# Mutating an antibody Fv against KhpA

The target was the bacterial RNA-binding protein KhpA: MVDYKEFLEYIIKGIVNNPDKVEIEKTVDEMGVLLTVKAHPSDVGLIIGKKGSVAQAIRALTRIVGLKNKARVNIKIEQPNQ

The starting antibody Fv, with each chain numbered sequentially, was: VH: QVQLQESGPGLVKPSETLSLTCTVSGFSIGVDYWHWVRQAPGKGLEWLGVIISLGATLYNTPFTSRLTISVDTSKNQFSLKLSSVTAADTAVYYCAREYAPTFDHWGQGTLVTVSS VL: EIVLTQSPDFQSVTPKEKVTITCRASQSVLKLLHWYQQKPDQSPKLLIKHASTLQSGIPSRFSGSGSGTDFTLTINSLEAEDAATYYCQQTDLFPVTFGQGTKLEIK

This is the structural model for those sequences.
């Protein structure tokens, strides 16, 4: 059984320049499971992608893995302080 | 406004496949969870399964061998097929949208009778 | 699977009375317990979401309370149009499950 937190972590670490700075926090609330992605500020643009295209793909894939594990999984990508 | 409408044959012969389509208007099917629920005459609500726009599904355990839910995003529709039906599958079938995770919009329901 | 047990199964009530319907979950569903009204030959209609939040357009005589395993739907001053079957639903875990229903009739 694929763990959706480990799945997300694997994908994020594969696309960033600072994989050792990737941290994924899991919380549970009324909307389901929330995975908060923390990464080096210079990598946030890679995770989001142009017009959010990479983030959308990551969210879609993680929702599929979540559903296979009977969970409603949501993703928040923590933005740098601006 | 989100509106859901079930369509399909109202009479199905035993051992054949029940096939229904839910047409969604007023909202894109690609952003939510989409469900099928049924209700046998005089009985309660029974959840059948869910699909998301990329085609991932989860089915209620009694139906895993007979149920297929699919989605056609170009037509903004999702569909149900239930194979090898019997009289026990006679019910009103509803499609529903899940948001925040409540079923806030339901189709009007369509009665499917399984009879020879 | 989370089993939801409603009480009572059926109740005949006089207009303007207070009605209380309970729903008990076999394990905690936090506040992810919702209430639906279904009138004859109609689809279910969402009344209360997240145990206690009134859905837009629903009269204020409807209220909900509870968390965890024990939940209550209350109708203050019942009206004739409230004759219906009421269902609780949990969406905490798949499979989604419903209570067996509570039928209210007006006498």
């Amino acid at each position: 059984m694929v763990d959706y937190k480990e799945f997300l972590e694997y994908i994020i670490k594969g696309i960033v320049n600072n994989p050792d700075k990737v941290e994924i926090e899991k919380t549970v609330d009324e909307m389901g499971v929330l995975l908060t992605v923390k990464a080096h500020p210079s990598d946030v643009g890679l995770i989001i992608g142009k017009k959010g295209s990479v983030a959308q793909a990551i969210r879609a894939l993680t929702r599929i893995v979540g559903l296979k594990n009977k969970a409603r999984v949501n993703i928040k990508i923590e933005q740098p302080n601006q | 406004q989100v509106q859901l409408q079930e369509s399909g044959p109202g009479l199905v012969k035993p051992s054949e496949t029940l096939s229904l389509t839910c047409t969604v208007s007023g909202f894109s099917i690609g952003v939510d969870y989409w469900h099928w629920v049924r209700q046998a005459p005089g009985k309660g609500l029974e959840w059948l399964g869910v699909i998301i726009s990329l085609g991932a599904t989860l089915y209620n355990t009694p139906f895993t061998s007979r149920l297929t839910i699919s989605v056609d995003t170009s037509k903004n529709q999702f569909s149900l097929k239930l194979s090898s039906v019997t009289a026990a599958d006679t019910a009103v079938y509803y499609c529903a949208r899940e948001y925040a995770p409540t079923f806030d919009h339901w189709g009007q329901g369509t009665l499917v009778t399984v009879s020879s | 699977e989370i089993v939801l047990t409603q009480s009572p199964d059926f109740q005949s009530v006089t207009p303007k009375e207070k009605v209380t319907i309970t729903c008990r979950a076999s394990q905690s569903v936090l506040k992810l317990l919702h209430w639906y009204q279904q009138k004859p030959d109609q689809s279910p209609k969402l009344l209360i979401k997240h145990a206690s939040t009134l859905q837009s357009g629903i009269p204020s005589r409807f209220s909900g309370s509870g968390s965890g395993t024990d939940f209550t739907l209350t109708i203050n001053s019942l009206e004739a149009e409230d004759a219906a079957t009421y269902y609780c639903q949990q969406t905490d875990l798949f499979p989604v499950t419903f209570g067996q229903g509570t039928k209210l009739e007006i006498k």

Every structure and binding outcome described here was predicted by computation rather than measured.

## Heavy-chain V to G at position 31

The first candidate changed heavy-chain V31, which only grazed target R63, to G. This mutation was predicted to strengthen binding, and the candidate became the running best. The backbone of G31 hydrogen-bonded to R63, so in this setting glycine's flexibility may have helped the loop approach the arginine.

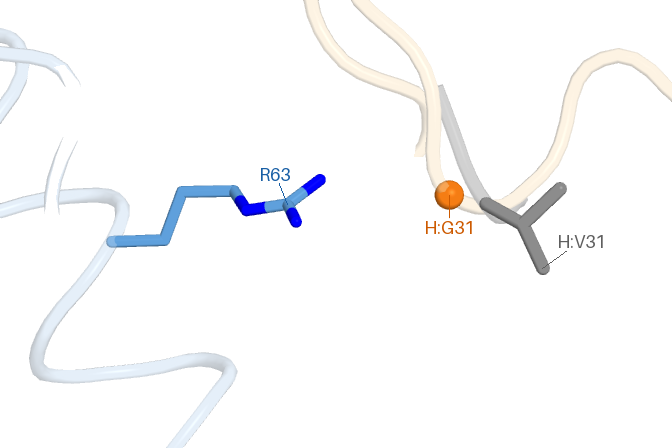
Heavy-chain V to G at position 31 beside target R63, with the old side chain gray, the new one orange and target residues blue. Dashes in these pictures mark polar contacts in a single prediction; a bond that most other predictions lack is treated as absent in the text.

## Light-chain F to Y at position 94

Light-chain F94, mutated here to Y, lay against target L67, K70 and R72 and shared a backbone hydrogen bond with K70. The mutation yielded a far looser predicted binder and was dropped. No reliable binding arrangement emerged, leaving no contacts to inspect. One possibility is that the added hydroxyl found neither room nor a hydrogen-bond partner.

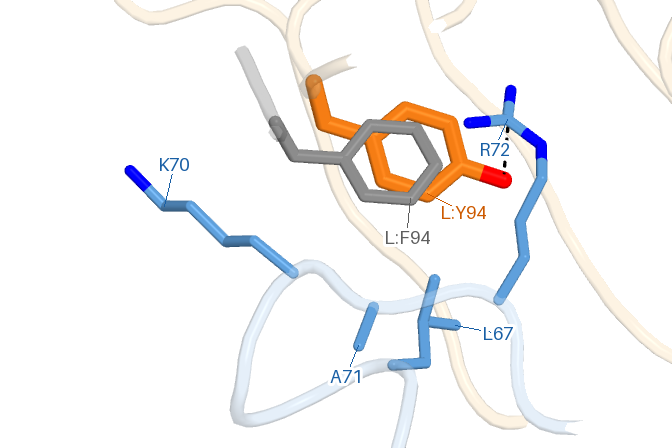
Light-chain F to Y at position 94, with target L67, K70, A71 and R72.

## Heavy-chain A to W at position 56

Heavy-chain A56, which touched I64 on a target helix, became W. Predicted affinity fell below that of the running best, so A56 stayed. W56 still touched only I64, suggesting that the large ring added bulk without finding new partners.

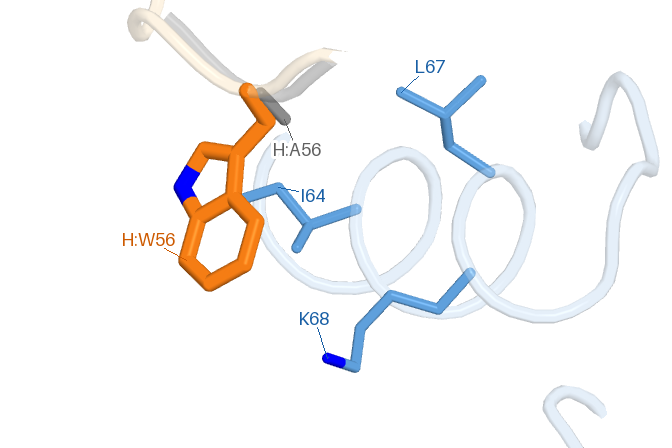
Heavy-chain A to W at position 56, with target I64, L67 and K68.

## Heavy-chain S to E at position 53 and light-chain T to S at position 91

Heavy-chain S53, which had no steady target contact, became E, while light-chain T91, whose backbone hydrogen-bonded to target R72, became S. Together the mutations reinforced the modelled interaction, and both were carried forward.

E53 formed a salt bridge with target R63, S91 kept the bond to R72, and light-chain H50 gained a hydrogen bond to the backbone of target E30. The new charge pair is a plausible explanation, but neither mutation was tested alone.

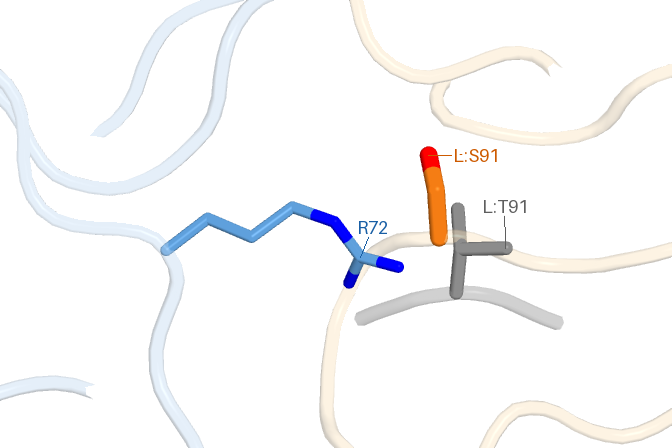
Light-chain T to S at position 91, with target R72.

## Heavy-chain A to D at position 56

This candidate put D in place of heavy-chain A56, the neighbor of target I64. The predicted outcome was a loss in binding, and A56 was retained. D56 still met I64, but a carboxylate is costly to strip of water, and a hydrocarbon partner probably offered little in return.

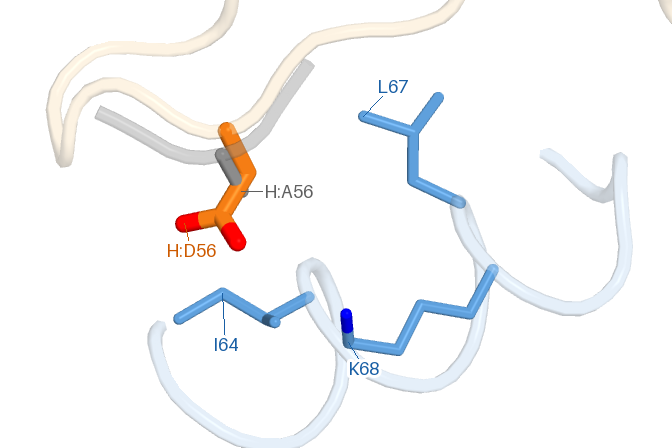
Heavy-chain A to D at position 56, with target I64, L67 and K68.

## Heavy-chain E to W at position 53

Heavy-chain E53, salt-bridged to target R63, was changed to W. The candidate was predicted to perform worse than the running best and was set aside. W53 rested on target A60 and the salt bridge was gone, which suggests that the charge pair was worth more than this nonpolar contact.

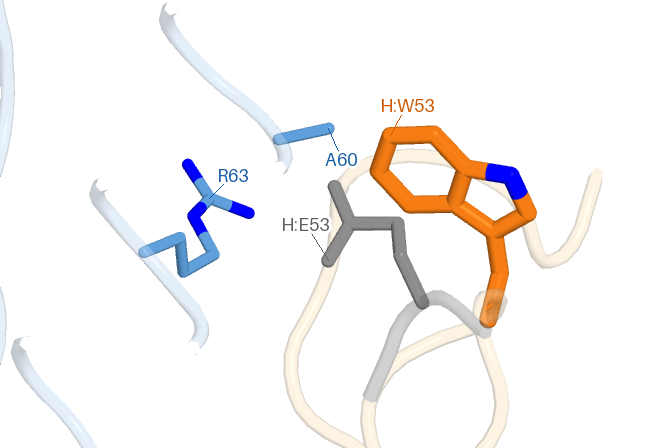
Heavy-chain E to W at position 53, with target A60 and R63.

## Light-chain L to F at position 32

Light-chain L32, which leaned on E30 in a target loop, became F. The mutation was predicted to strengthen binding and joined the running best. F32 reached target V28 and G32 as well as E30. Its broad, flat ring probably covered the loop better, particularly where glycine left the backbone exposed.

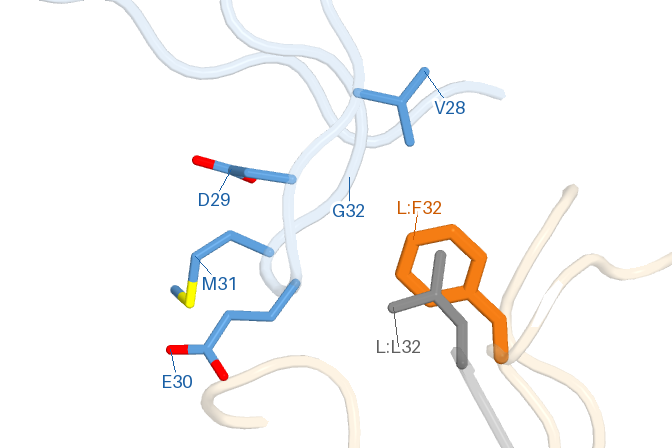
Light-chain L to F at position 32, with target V28 through G32.

## Heavy-chain G to V at position 31

Heavy-chain G31, by now only brushing target R63, was returned to V. This yielded a predicted binder about equivalent to the running best, which kept G31. V31 also made little contact with R63. Glycine's earlier advantage apparently depended on its surroundings, perhaps fading once heavy-chain E53 engaged the same arginine.

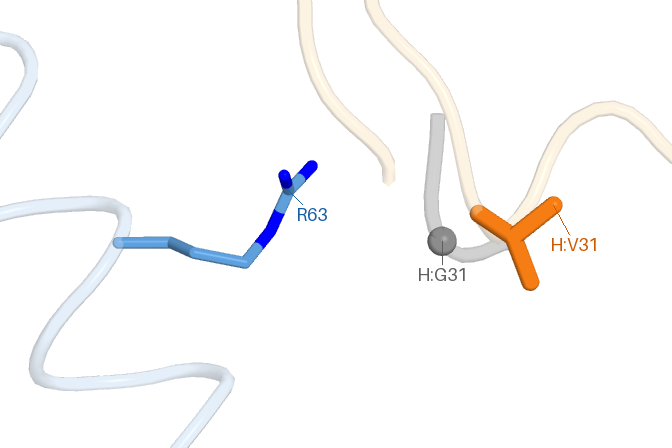
Heavy-chain G to V at position 31, with target R63.

## Heavy-chain L to F at position 58

Heavy-chain L58, which sat against target L67, became F. Predicted affinity was roughly maintained, and L58 stayed. F58 touched both L67 and K70 of the target, and light-chain L93 also reached K70. Extra contact with a flexible lysine may have been worth little.

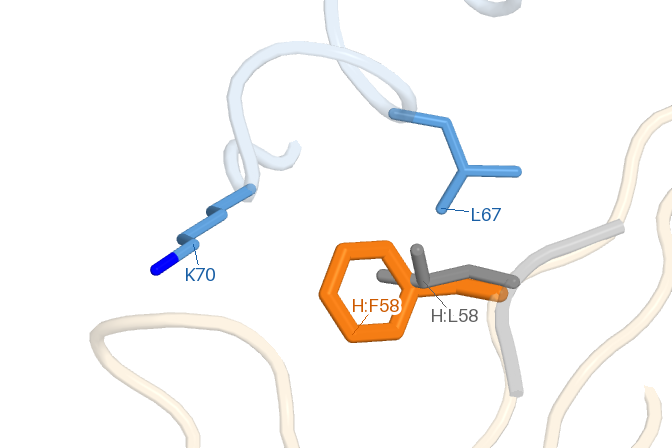
Heavy-chain L to F at position 58, with target L67 and K70.

## Light-chain F to I at position 94

Light-chain F94, now nestled against target L67, K70, A71 and R72, was mutated to I. This severely undermined the modelled interaction, and F94 was kept. I94 preserved the backbone bond to K70 and contact with K70 and R72, but missed L67 and A71. Elsewhere, light-chain F32 traded target G32 for D29, and heavy-chain L54 reached target A60. The shorter, branched side chain probably could not fill the ring's space.

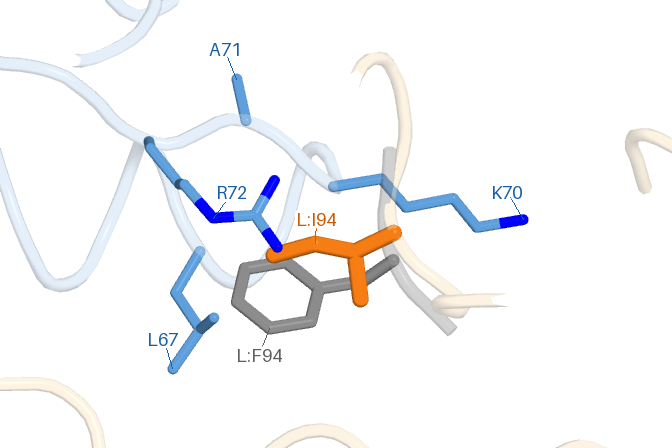
Light-chain F to I at position 94, with target L67, K70, A71 and R72.

## Heavy-chain Y to E at position 33

Heavy-chain Y33, which lay against target R63 and R72, became E. The predicted outcome was a large loss in binding, and the mutation was discarded.

E33 formed a salt bridge with R63 but no longer touched R72, and a backbone hydrogen bond to R63 shifted from heavy-chain D32 to G31. Aromatic rings pair well with arginine's flat, charged end, and one salt bridge apparently could not replace a ring serving two arginines.

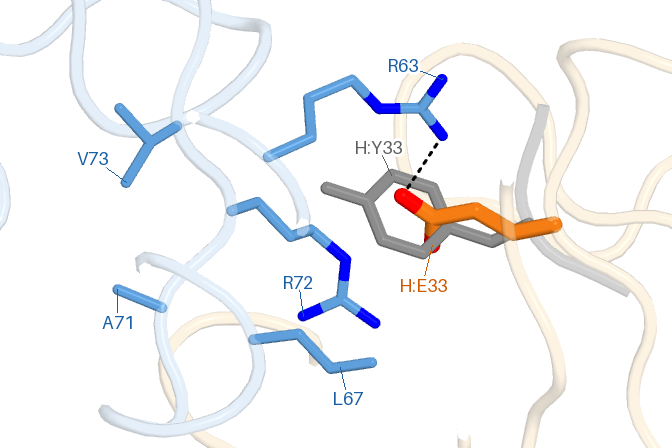
Heavy-chain Y to E at position 33, with target R63, L67, A71, R72 and V73.

## Heavy-chain Y to D at position 33 and I to D at position 52

Heavy-chain Y33 and I52 both became D. Y33 had touched target R63 and R72, while I52 had covered R63, I64 and L67. The candidate was predicted to perform far worse than the running best and was dropped. It could not be placed on the target with confidence. Replacing two packing side chains with short acids plausibly disrupted the interface, though their separate effects are unknown.

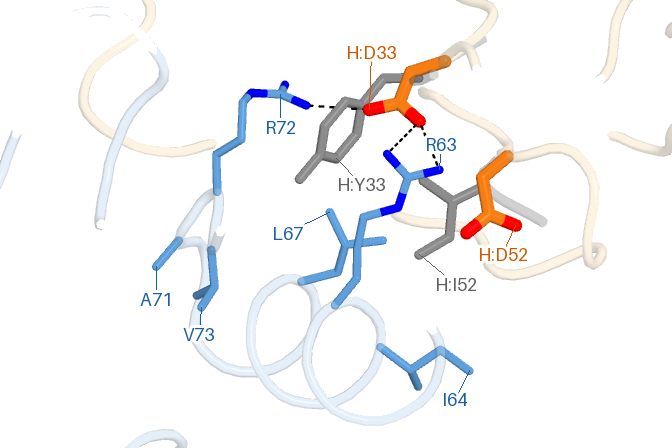
Heavy-chain Y to D at position 33 and I to D at position 52, with target residues including R63, I64, L67 and R72.

## Heavy-chain P to Y at position 101

Heavy-chain P101, in contact with target M31 and R72, became Y. The mutation was predicted to weaken binding greatly, so P101 remained. Y101 kept both contacts and added target E30 and G32, while light-chain F32 lost G32 and heavy-chain L54 gained target A60. The contacts alone do not explain so large a loss. Tyrosine may have crowded F32, or the loop may have needed proline's rigidity.

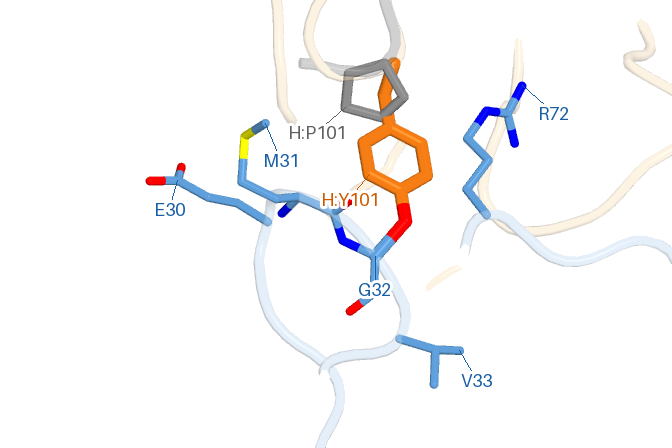
Heavy-chain P to Y at position 101, with target E30 through V33 and R72.

## Light-chain D to Y at position 92

Light-chain D92, which scarcely reached target R72, became Y. This yielded a predicted binder comparable to the running best, and D92 stayed. Y92 made equally little contact, suggesting that this side chain lay at the margin of the interface.

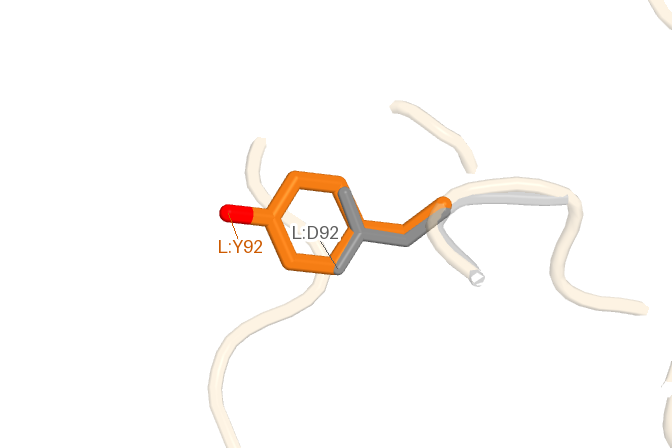
Light-chain D to Y at position 92, with no target residue near enough to be drawn.

## Heavy-chain D to Q at position 32 and light-chain F to L at position 94

Heavy-chain D32, whose backbone hydrogen-bonded to target R63, became Q, and light-chain F94, against target L67, K70, A71 and R72, became L. Predicted affinity decreased sharply, and neither mutation was kept.

Both positions retained their backbone bonds, but L94 missed L67 and A71. Heavy-chain Y33 lost target R63, heavy-chain A100 lost M31 and light-chain F32 lost G32, although heavy-chain L54 gained A60. The resemblance to the I94 candidate points toward the missing ring, but Q32 may also have contributed.

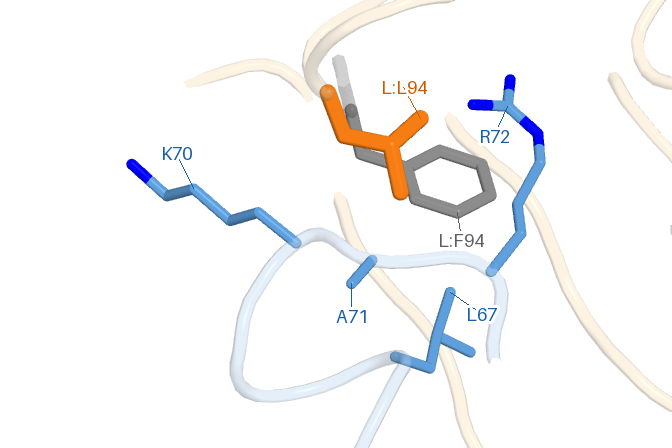
Light-chain F to L at position 94, with target L67, K70, A71 and R72.

## The final design

The best design overall combined heavy-chain V to G at position 31 and S to E at position 53 with light-chain T to S at position 91 and L to F at position 32. It was predicted to bind far better than the start, and its interface was modelled with confidence.

Its sequence was: VH: QVQLQESGPGLVKPSETLSLTCTVSGFSIGGDYWHWVRQAPGKGLEWLGVIIELGATLYNTPFTSRLTISVDTSKNQFSLKLSSVTAADTAVYYCAREYAPTFDHWGQGTLVTVSS VL: EIVLTQSPDFQSVTPKEKVTITCRASQSVLKFLHWYQQKPDQSPKLLIKHASTLQSGIPSRFSGSGSGTDFTLTINSLEAEDAATYYCQQSDLFPVTFGQGTKLEIK

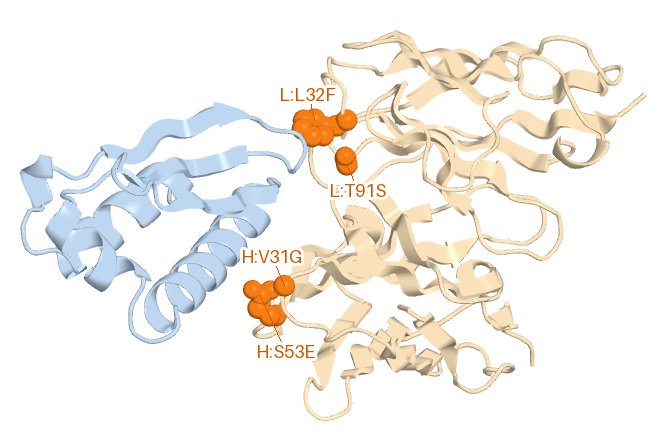
The final complex, with the target pale blue, the binder pale orange and side chains that differ from the start as orange spheres.

## What KhpA wants from a binder

The predictions favored aromatic rings at three sites: light-chain F94 against target L67 and K70 through R72, heavy-chain Y33 against target R63 and R72, and light-chain F32 over target V28, E30 and G32. Light-chain position 94 appeared especially exacting, since even an added hydroxyl was very costly.

In the favored design, acids complemented those rings, with heavy-chain E53 pairing with target R63 and heavy-chain E98, which was never varied, with R72. Nonpolar heavy-chain I52, L54, A56 and L58 covered the target helix around I64 and L67, while compact heavy-chain A100 and P101 met target M31.

The predictions argued against trading heavy-chain Y33 for an acid, light-chain F94 for an aliphatic side chain, or heavy-chain E53 or P101 for a large ring. They also preferred a small, nonpolar residue at heavy-chain position 56 to a bulky or acidic one. Heavy-chain position 58 and light-chain position 92 tolerated the mutations tried, and the value of heavy-chain G31 depended on the rest of the design.